Scientist: The target is the flagellar protein FlgN from Sphingomonas.

Target sequence: MSEMVLDRLIASQESLIAALDGDEAEAIEQALTGFAEAIGGLKGVAGWRDAPSVVTRVTHALQLAEAARIRTVYLADRPRRQIERLTAAGSGRVAAGLAYGRNGMMRA

Starting minibinder: MSPSERRFIRRLRASARVFLEMISLFAAYLRARRSGSDEEAPLAARIRRTNRRFRRLYRELERLLA

In silico complex, binder last:
């Protein structure tokens, strides 16, 4: 029982890490839904001190959270300094609504 | 459930919620960065604060697992 709950949490974390690599807010938000549901299951986890298999899974889940944390901080701390003034100069890389995505929000 | 187990689960759930908050903030940060919103910097600061909270909880959980 506790192992199944933790395996679901771990799977949701793996999906989240993959979404972080994709750099798309929508995908990250979708993965967060699964993670939020998996958190609800943690209420039922018991007996961790007497169950090496539960301890192992908790440790793994914490390691995955740490990996995601490090990546998130890195990506959020990444400065735009080197690109601040560059897009005006060069390029027609993307101008009007061809920007990322169907961002539907008309870039506004 | 023993008091020790109850404390551990409560802290594990707390750490998971802080992690959820941090990633939610990151998604909002990406949206702000893409739209050029002035919320980008405040969101980054909130991510750093949430990161510090998570690290404290993580260390405590590691000690409880030892």
């Amino acid at each position: 029982m506790s192992e199944m709950v933790l395996d679901r949490l771990i799977a949701s974390q793996e999906s989240l890490i993959a979404a972080l690599d994709g750099d798309e807010a929508e995908a990250i938000e979708q993965a967060l839904t699964g993670f939020a549901e998996a958190i609800g299951g943690l209420k039922g986890v018991a007996g961790w001190r007497d169950a090496p298999s539960v301890v192992t899974r908790v440790t793994h889940a914490l390691q995955l959270a740490e990996a995601a944390r490090i990546r998130t901080v890195y990506l959020a701390d990444r400065p735009r300094r080197q690109i601040e003034r560059l897009t005006a100069a060069g390029s027609g890389r993307v101008a009007a609504g061809l920007a990322y995505g169907r961002n539907g929000m008309m870039r506004a | 459930m023993s008091p020790s187990e109850r404390r551990f689960i409560r802290r594990l759930r707390a750490s998971a919620r802080v992690f959820l908050e941090m990633i939610s903030l990151f998604a909002a940060y990406l949206r702000a960065r893409r739209s050029g919103s002035d919320e980008e910097a405040p969101l980054a600061a909130r991510i750093r604060r949430t990161n510090r909270r998570f690290r404290r909880l993580y260390r405590e959980l590691e000690r409880l697992l030892a």

All structures and outcomes here come from computer prediction, with nothing measured.

The first candidate changes the binder's arginine 31 to isoleucine. The arginine rests against the target's Ala25 and forms a salt bridge with its Glu29. What happens?

Colleague: Binding is predicted to stay about the same. Isoleucine keeps the Ala25 contact but gives up the salt bridge, which suggests that the charge pair contributes little. The starting design remains the running best.

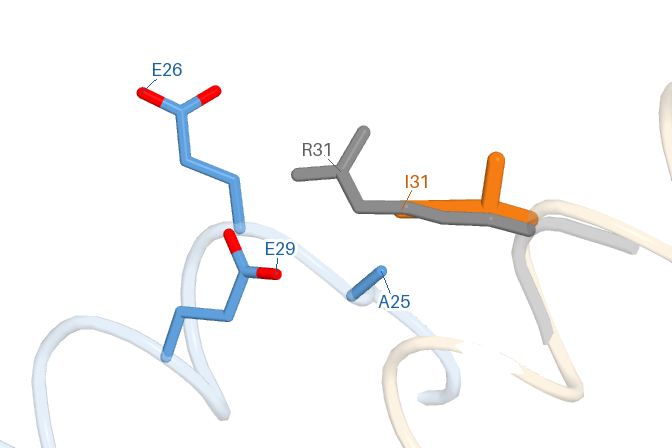
Arginine 31 to isoleucine near the target's Ala25 and Glu29, with the old side chain gray, the new one orange and target residues blue. These views use one predicted model apiece and draw its polar contacts as dashes; the description keeps to bonds found in a majority of the models.

Scientist: Next come phenylalanine 8 to tyrosine, arginine 13 to aspartate and arginine 48 to histidine, together. On the target, the phenylalanine touches Trp48 and Val58, the first arginine meets Leu42 and Lys43, and the second only grazes Asp77.

Colleague: The set leaves predicted binding essentially unchanged and is dropped. Tyrosine keeps the same partners, aspartate retains Lys43 but loses Leu42, and histidine hydrogen-bonds to Asp77. Gains and losses may cancel, or each may be minor.

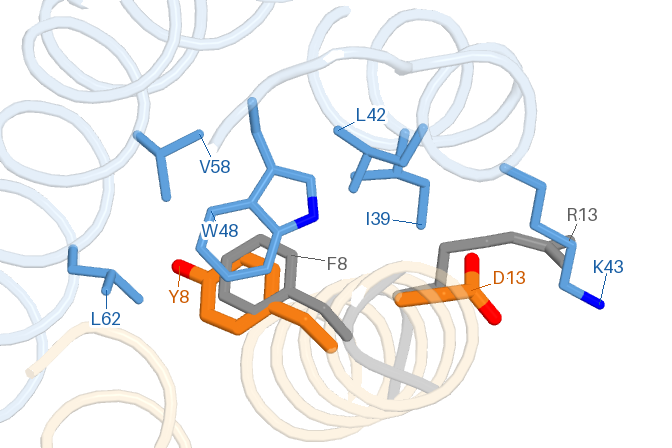
Arginine 13 to aspartate and phenylalanine 8 to tyrosine, with the target's Leu42, Lys43, Trp48 and Val58.

Scientist: What about alanine 16 to valine, in the binder's first helix? The alanine sits against the target's Ile39.

Colleague: That is predicted to diminish binding, so alanine stays. Valine adds contact with the target's Phe35, but the binder's Leu20 loses the target's Leu32, and its Ser4 loses a hydrogen bond to the target's Arg49. Valine branches right beside the backbone, which may fit poorly here and nudge the helix.

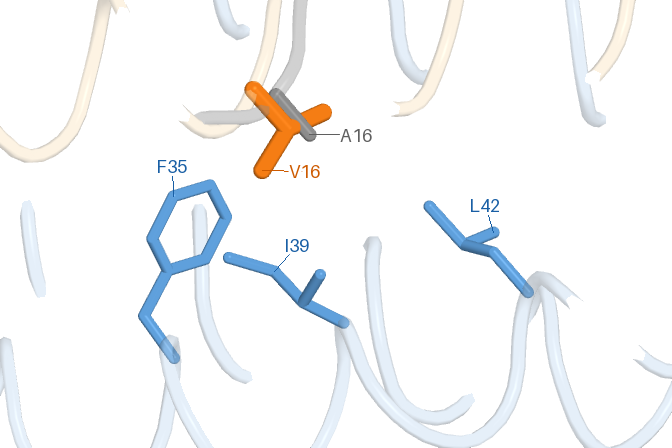
Alanine 16 to valine beside the target's Phe35, Ile39 and Leu42.

Scientist: The binder's Tyr29 lies against the target's Ala76 and hydrogen-bonds to its backbone. How does tyrosine 29 to glutamate fare?

Colleague: Predicted binding holds about level, and the mutation is not kept. Glutamate loses the hydrogen bond and hardly reaches Ala76, so the tyrosine's interactions seem dispensable, or are offset by new packing elsewhere.

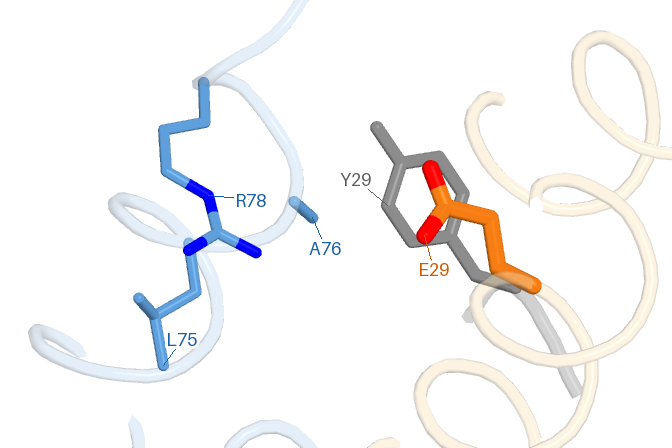
Tyrosine 29 to glutamate near the target's Leu75, Ala76 and Arg78.

Scientist: In the second helix, the binder's Ala44 just brushes that same Ala76. What does alanine 44 to leucine do?

Colleague: This candidate is predicted to bind more tightly and becomes the running best. Leucine packs against the target's Ala76, probably covering nonpolar surface that alanine is too short to reach. The gain comes even though the binder's Ile47 loses that contact, and its Ser4 and Glu5 lose hydrogen bonds.

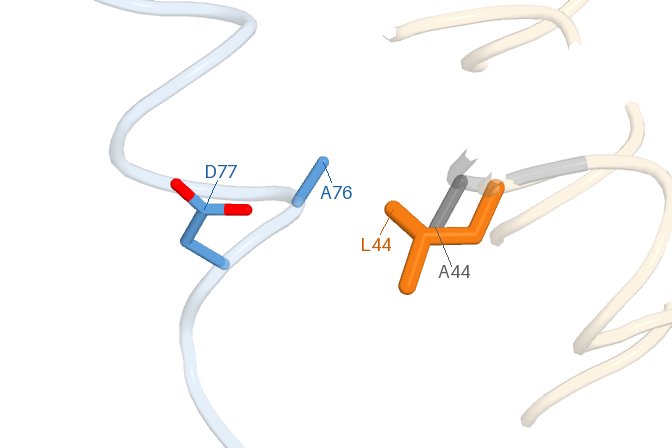
Alanine 44 to leucine beside the target's Ala76 and Asp77.

Scientist: And leucine 30 to alanine? The leucine leans on the target's Asp23 and Ala25.

Colleague: The candidate is predicted to bind more weakly, so leucine stays. Alanine loses Asp23 and scarcely meets Ala25. The position likely needs enough bulk to span the gap, and a new hydrogen bond from the binder's Arg33 to the backbone of the target's Leu75 does not compensate.

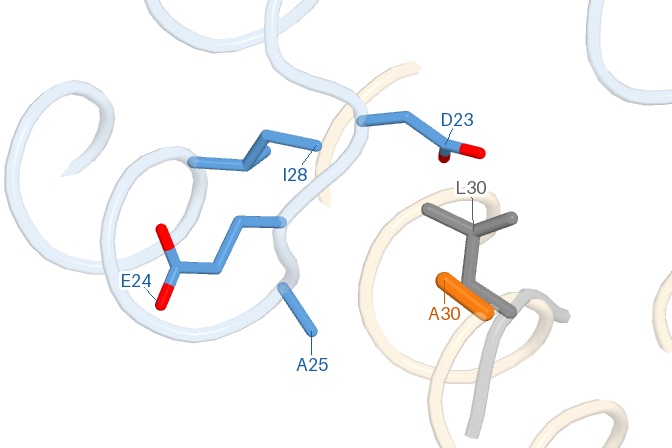
Leucine 30 to alanine near the target's Asp23, Ala25 and Ile28.

Scientist: Now arginine 31 to leucine, where the arginine still touches the target's Ala25 and pairs with its Glu29.

Colleague: The prediction shows no real change, and the running best stands. Like isoleucine, leucine keeps Ala25 without the salt bridge, again suggesting that the positive charge is optional.

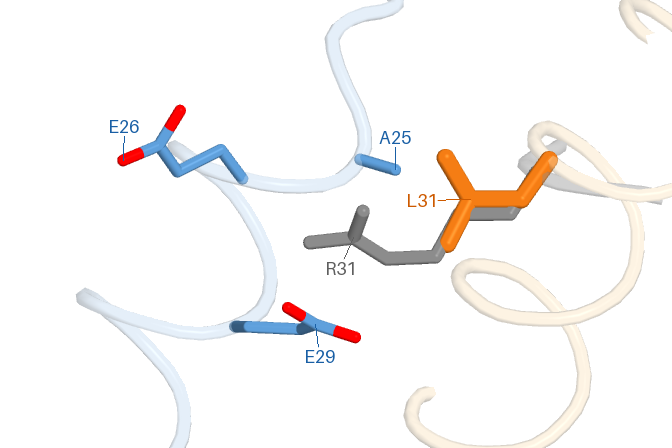
Arginine 31 to leucine near the target's Ala25 and Glu29.

Scientist: How about leucine 30 to isoleucine, at the contact with the target's Asp23 and Ala25?

Colleague: It is predicted to bind about as well, and is not adopted. Isoleucine holds both contacts. Taken with the alanine result, that suggests size matters here more than exact shape.

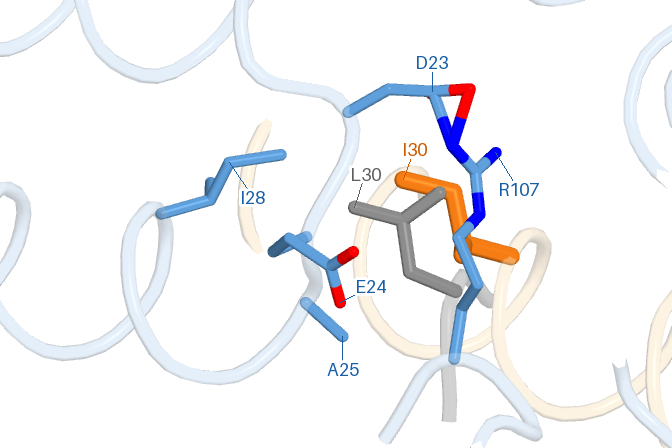
Leucine 30 to isoleucine with the target's Asp23, Ala25 and Ile28.

Scientist: Near the end of the second helix, the binder's Leu61 meets the target's Leu62. What comes of leucine 61 to tyrosine?

Colleague: Tyrosine is predicted to diminish binding and is discarded. It keeps Leu62 and also reaches the target's Val58, so the contacts don't explain the loss. Perhaps its rigid ring or polar hydroxyl suits this nonpolar patch poorly.

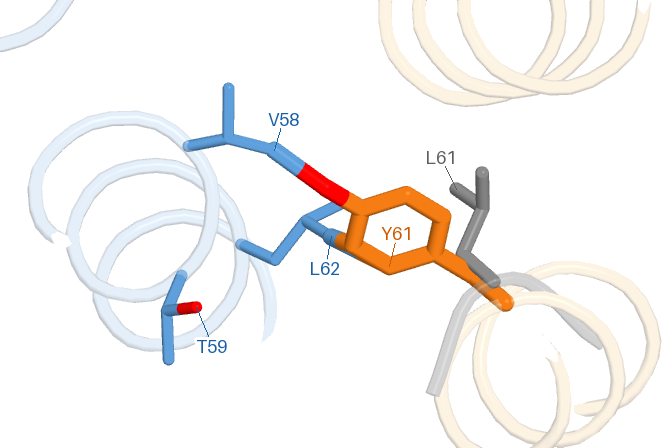
Leucine 61 to tyrosine beside the target's Val58, Thr59 and Leu62.

Scientist: Then there is leucine 12 to tryptophan, in the first helix. The leucine touches the target's Leu42.

Colleague: This mutation is predicted to boost binding, and it joins Leu44 in the running best. Tryptophan keeps the target's Leu42 and extends to its Leu6, Leu9, Val58, Ala61 and Leu62. The broad ring probably fills a hydrophobic pocket between the target's helices that leucine leaves partly empty.

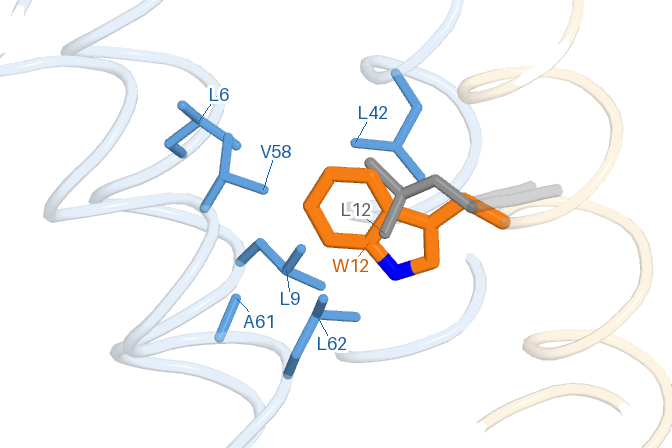
Leucine 12 to tryptophan among the target's Leu6, Leu9, Leu42, Val58, Ala61 and Leu62.

Scientist: Another candidate combines phenylalanine 19 to leucine, leucine 20 to tyrosine and arginine 31 to proline. On the target, the phenylalanine contacts Leu16, Phe35, Ala65 and Ala68, the leucine contacts Leu32, Phe35 and Ala36, and the arginine has Ala25 and Glu29.

Colleague: It is predicted to bind more tightly, and all three mutations pass into the running best. The new leucine sits against the target's Phe35, Ala65 and Arg69, tyrosine keeps its predecessor's partners, and proline drops the salt bridge and only skims Ala25. The binder's Ile23 and Ala27 also gain the target's Leu20 and Ile28, respectively. The helix may seat better overall, but no single mutation can take the credit.

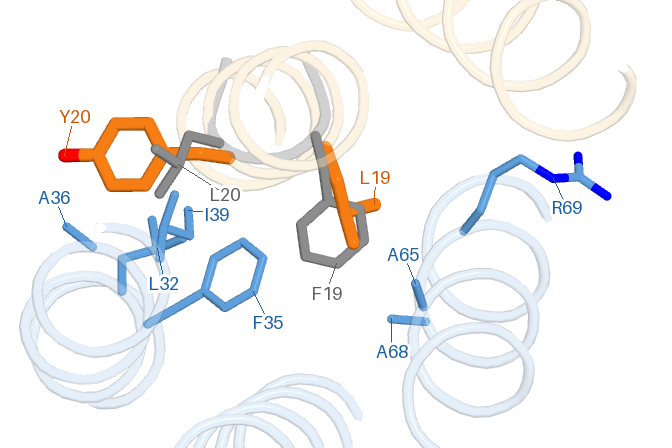
Phenylalanine 19 to leucine and leucine 20 to tyrosine, with the target's Leu32, Phe35, Ala36, Ala65 and Arg69.

Scientist: The binder's Phe26 nestles among the target's Leu20, Ile28, Thr72, Leu75 and Ala76. What about phenylalanine 26 to tyrosine?

Colleague: Predicted binding is much the same, so phenylalanine remains. Tyrosine preserves the packing and adds a hydrogen bond to the target's Asp23. That bond may only repay the cost of taking both polar groups away from water.

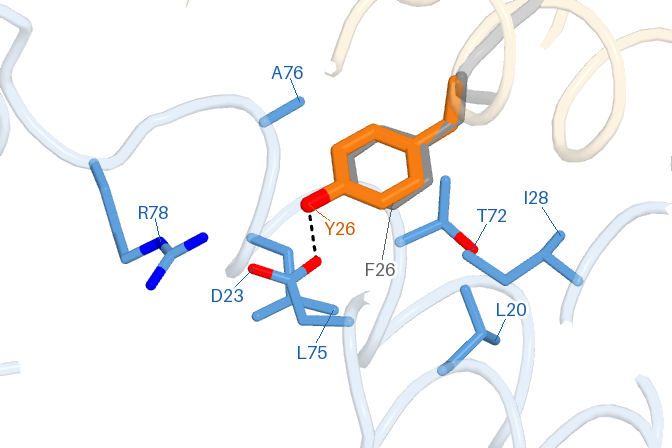
Phenylalanine 26 to tyrosine with the target's Leu20, Asp23, Ile28, Thr72, Leu75 and Ala76.

Scientist: What happens with alanine 16 to methionine, where the alanine faces the target's Ile39?

Colleague: It has no clear effect on predicted binding and is set aside. Methionine keeps Ile39 and reaches the target's Leu9, Phe35, Ala61 and Ala65, without evident benefit. Since this longer, flexible chain is tolerated, valine's trouble was probably its branching rather than bulk alone.

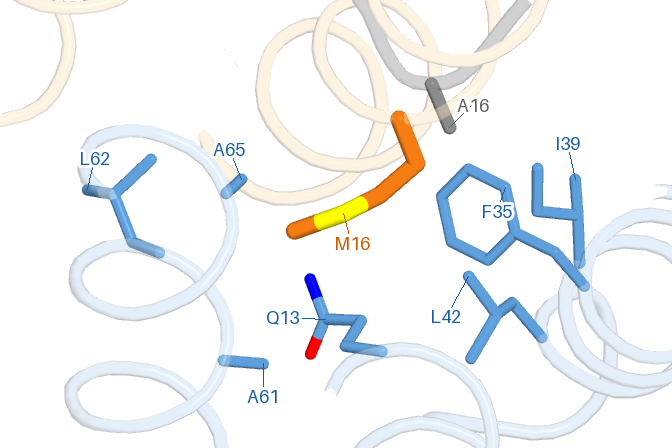
Alanine 16 to methionine among the target's Phe35, Ile39, Ala61 and Ala65.

Scientist: And glutamate 5 to glutamine? The glutamate lies along the target's Trp48 and Arg49.

Colleague: The candidate is predicted to bind comparably, leaving the running best in place. Glutamine keeps Trp48 and loses Arg49, so a negative charge seems unnecessary here.

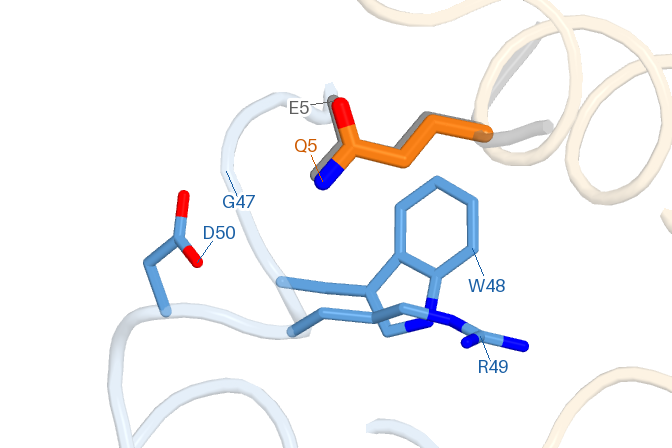
Glutamate 5 to glutamine near the target's Trp48 and Arg49.

Scientist: The binder's Met22 touches the target's Arg69 and Thr72. How does methionine 22 to glutamine compare?

Colleague: Binding is predicted to remain similar, and methionine stays. Glutamine holds Thr72 but lets go of Arg69. With polar neighbors, this position may have little need for a hydrophobic side chain.

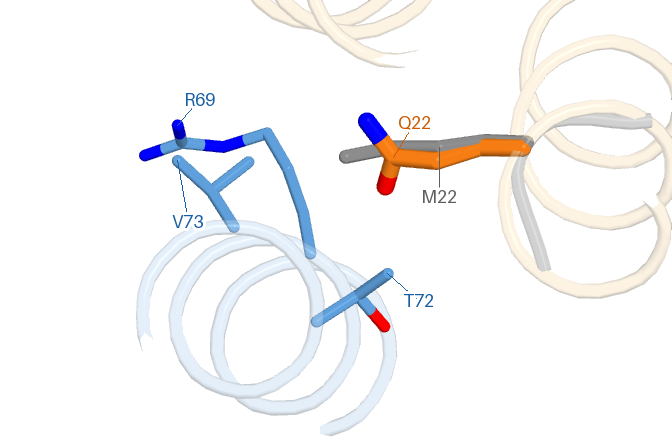
Methionine 22 to glutamine near the target's Arg69, Thr72 and Val73.

Scientist: Next is serine 4 to glutamate. In the running best, the serine has no lasting contact with the target.

Colleague: Predicted binding hardly moves, so it is not retained. Glutamate makes only glancing contact with the target's Arg49. Opposite charges probably gain little without settling into a steady pair.

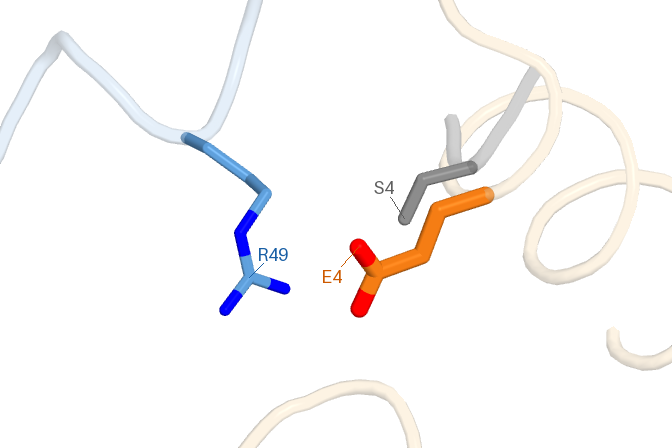
Serine 4 to glutamate near the target's Arg49.

Scientist: What about leucine 25 to phenylalanine, phenylalanine 26 to tyrosine and serine 35 to arginine together? Of the old residues, only Phe26 steadily touches the target, in the pocket around its Ile28 and Leu75.

Colleague: The combination is predicted to bind on a par with the running best, which stands. Tyrosine again keeps the packing and hydrogen-bonds to the target's Asp23, while the other new side chains stay clear of the target. This agrees with the result for tyrosine alone.

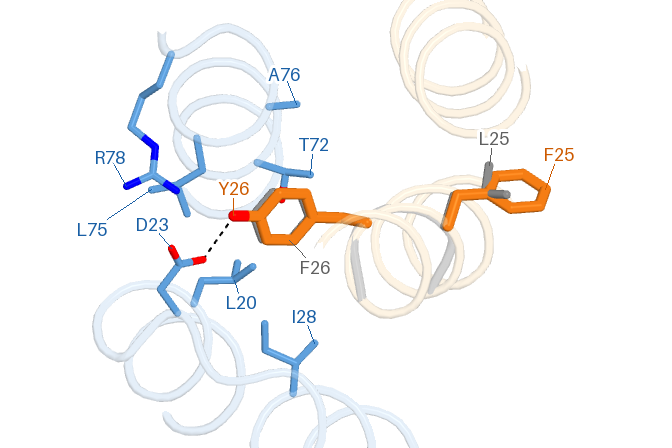
Phenylalanine 26 to tyrosine and leucine 25 to phenylalanine, with the target's Leu20, Asp23, Ile28 and Leu75.

Scientist: And leucine 25 to phenylalanine by itself, at a position with no regular target partner?

Colleague: Binding is predicted to be about equal, and leucine remains. The ring finds no partner either, so its extra bulk likely has nothing to offer. The binder's Leu44 loses its packing on the target's Ala76, with no evident cost.

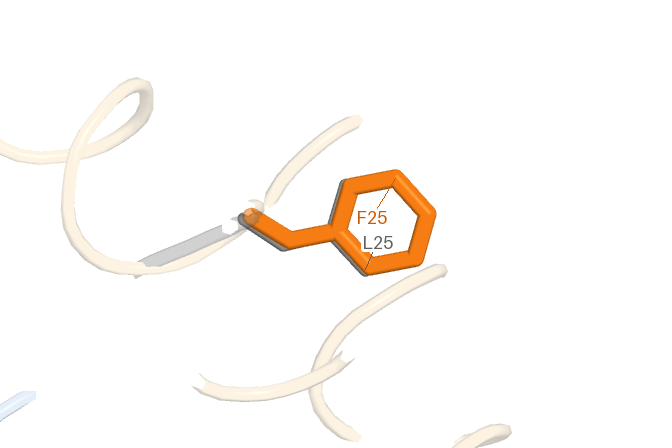
Leucine 25 to phenylalanine, with no target residue near enough to draw.

Scientist: How does serine 35 to arginine do alone? That serine also sits away from the target.

Colleague: It makes no appreciable difference to predicted binding and is left out. Even arginine's long side chain forms no stable target contact, which probably explains the lack of effect.

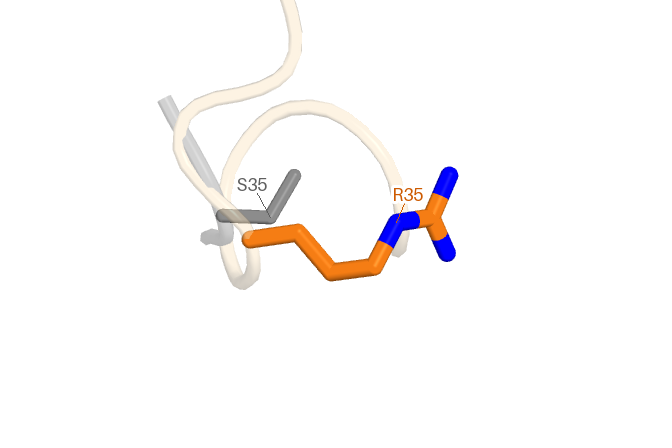
Serine 35 to arginine, with no target residue close enough to show.

Scientist: Which design is best overall?

Colleague: The one carrying leucine 12 to tryptophan, phenylalanine 19 to leucine, leucine 20 to tyrosine, arginine 31 to proline and alanine 44 to leucine. It is predicted to bind far more tightly than the start, and its modelled interface is confident.

Final sequence: MSPSERRFIRRWRASARVLYEMISLFAAYLPARRSGSDEEAPLLARIRRTNRRFRRLYRELERLLA

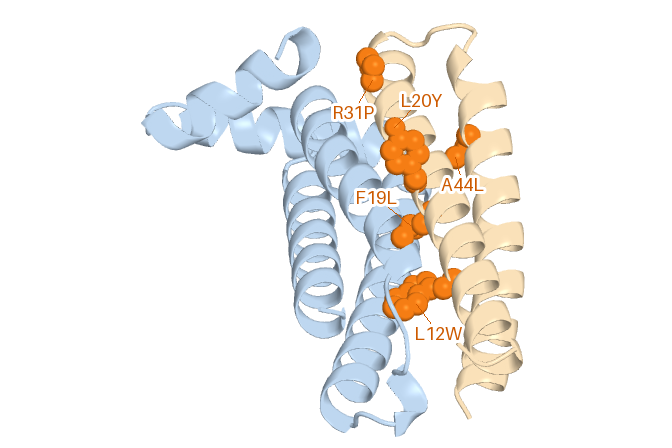
The whole final complex, with the target pale blue, the binder pale orange and side chains that differ from the start as orange spheres.

Scientist: So what does this target want from a binder?

Colleague: The predictions favor nonpolar packing along its helices. The clearest gains come from a large aromatic at binder position 12, in the pocket around the target's Leu9, Leu42 and Val58, and leucine at position 44, by the target's Ala76. The binder's Leu19 and Tyr20, against the target's Phe35, are favored as a set with Pro31. Position 26 accepts phenylalanine or tyrosine, and position 30 needs something the size of leucine or isoleucine.

Avoid valine at binder position 16, where alanine or methionine fits, as well as alanine at 30 and tyrosine at 61. Extra contacts alone do not guarantee tighter predicted binding, and the polar changes tried around the rim bring little, as do mutations that never reach the target.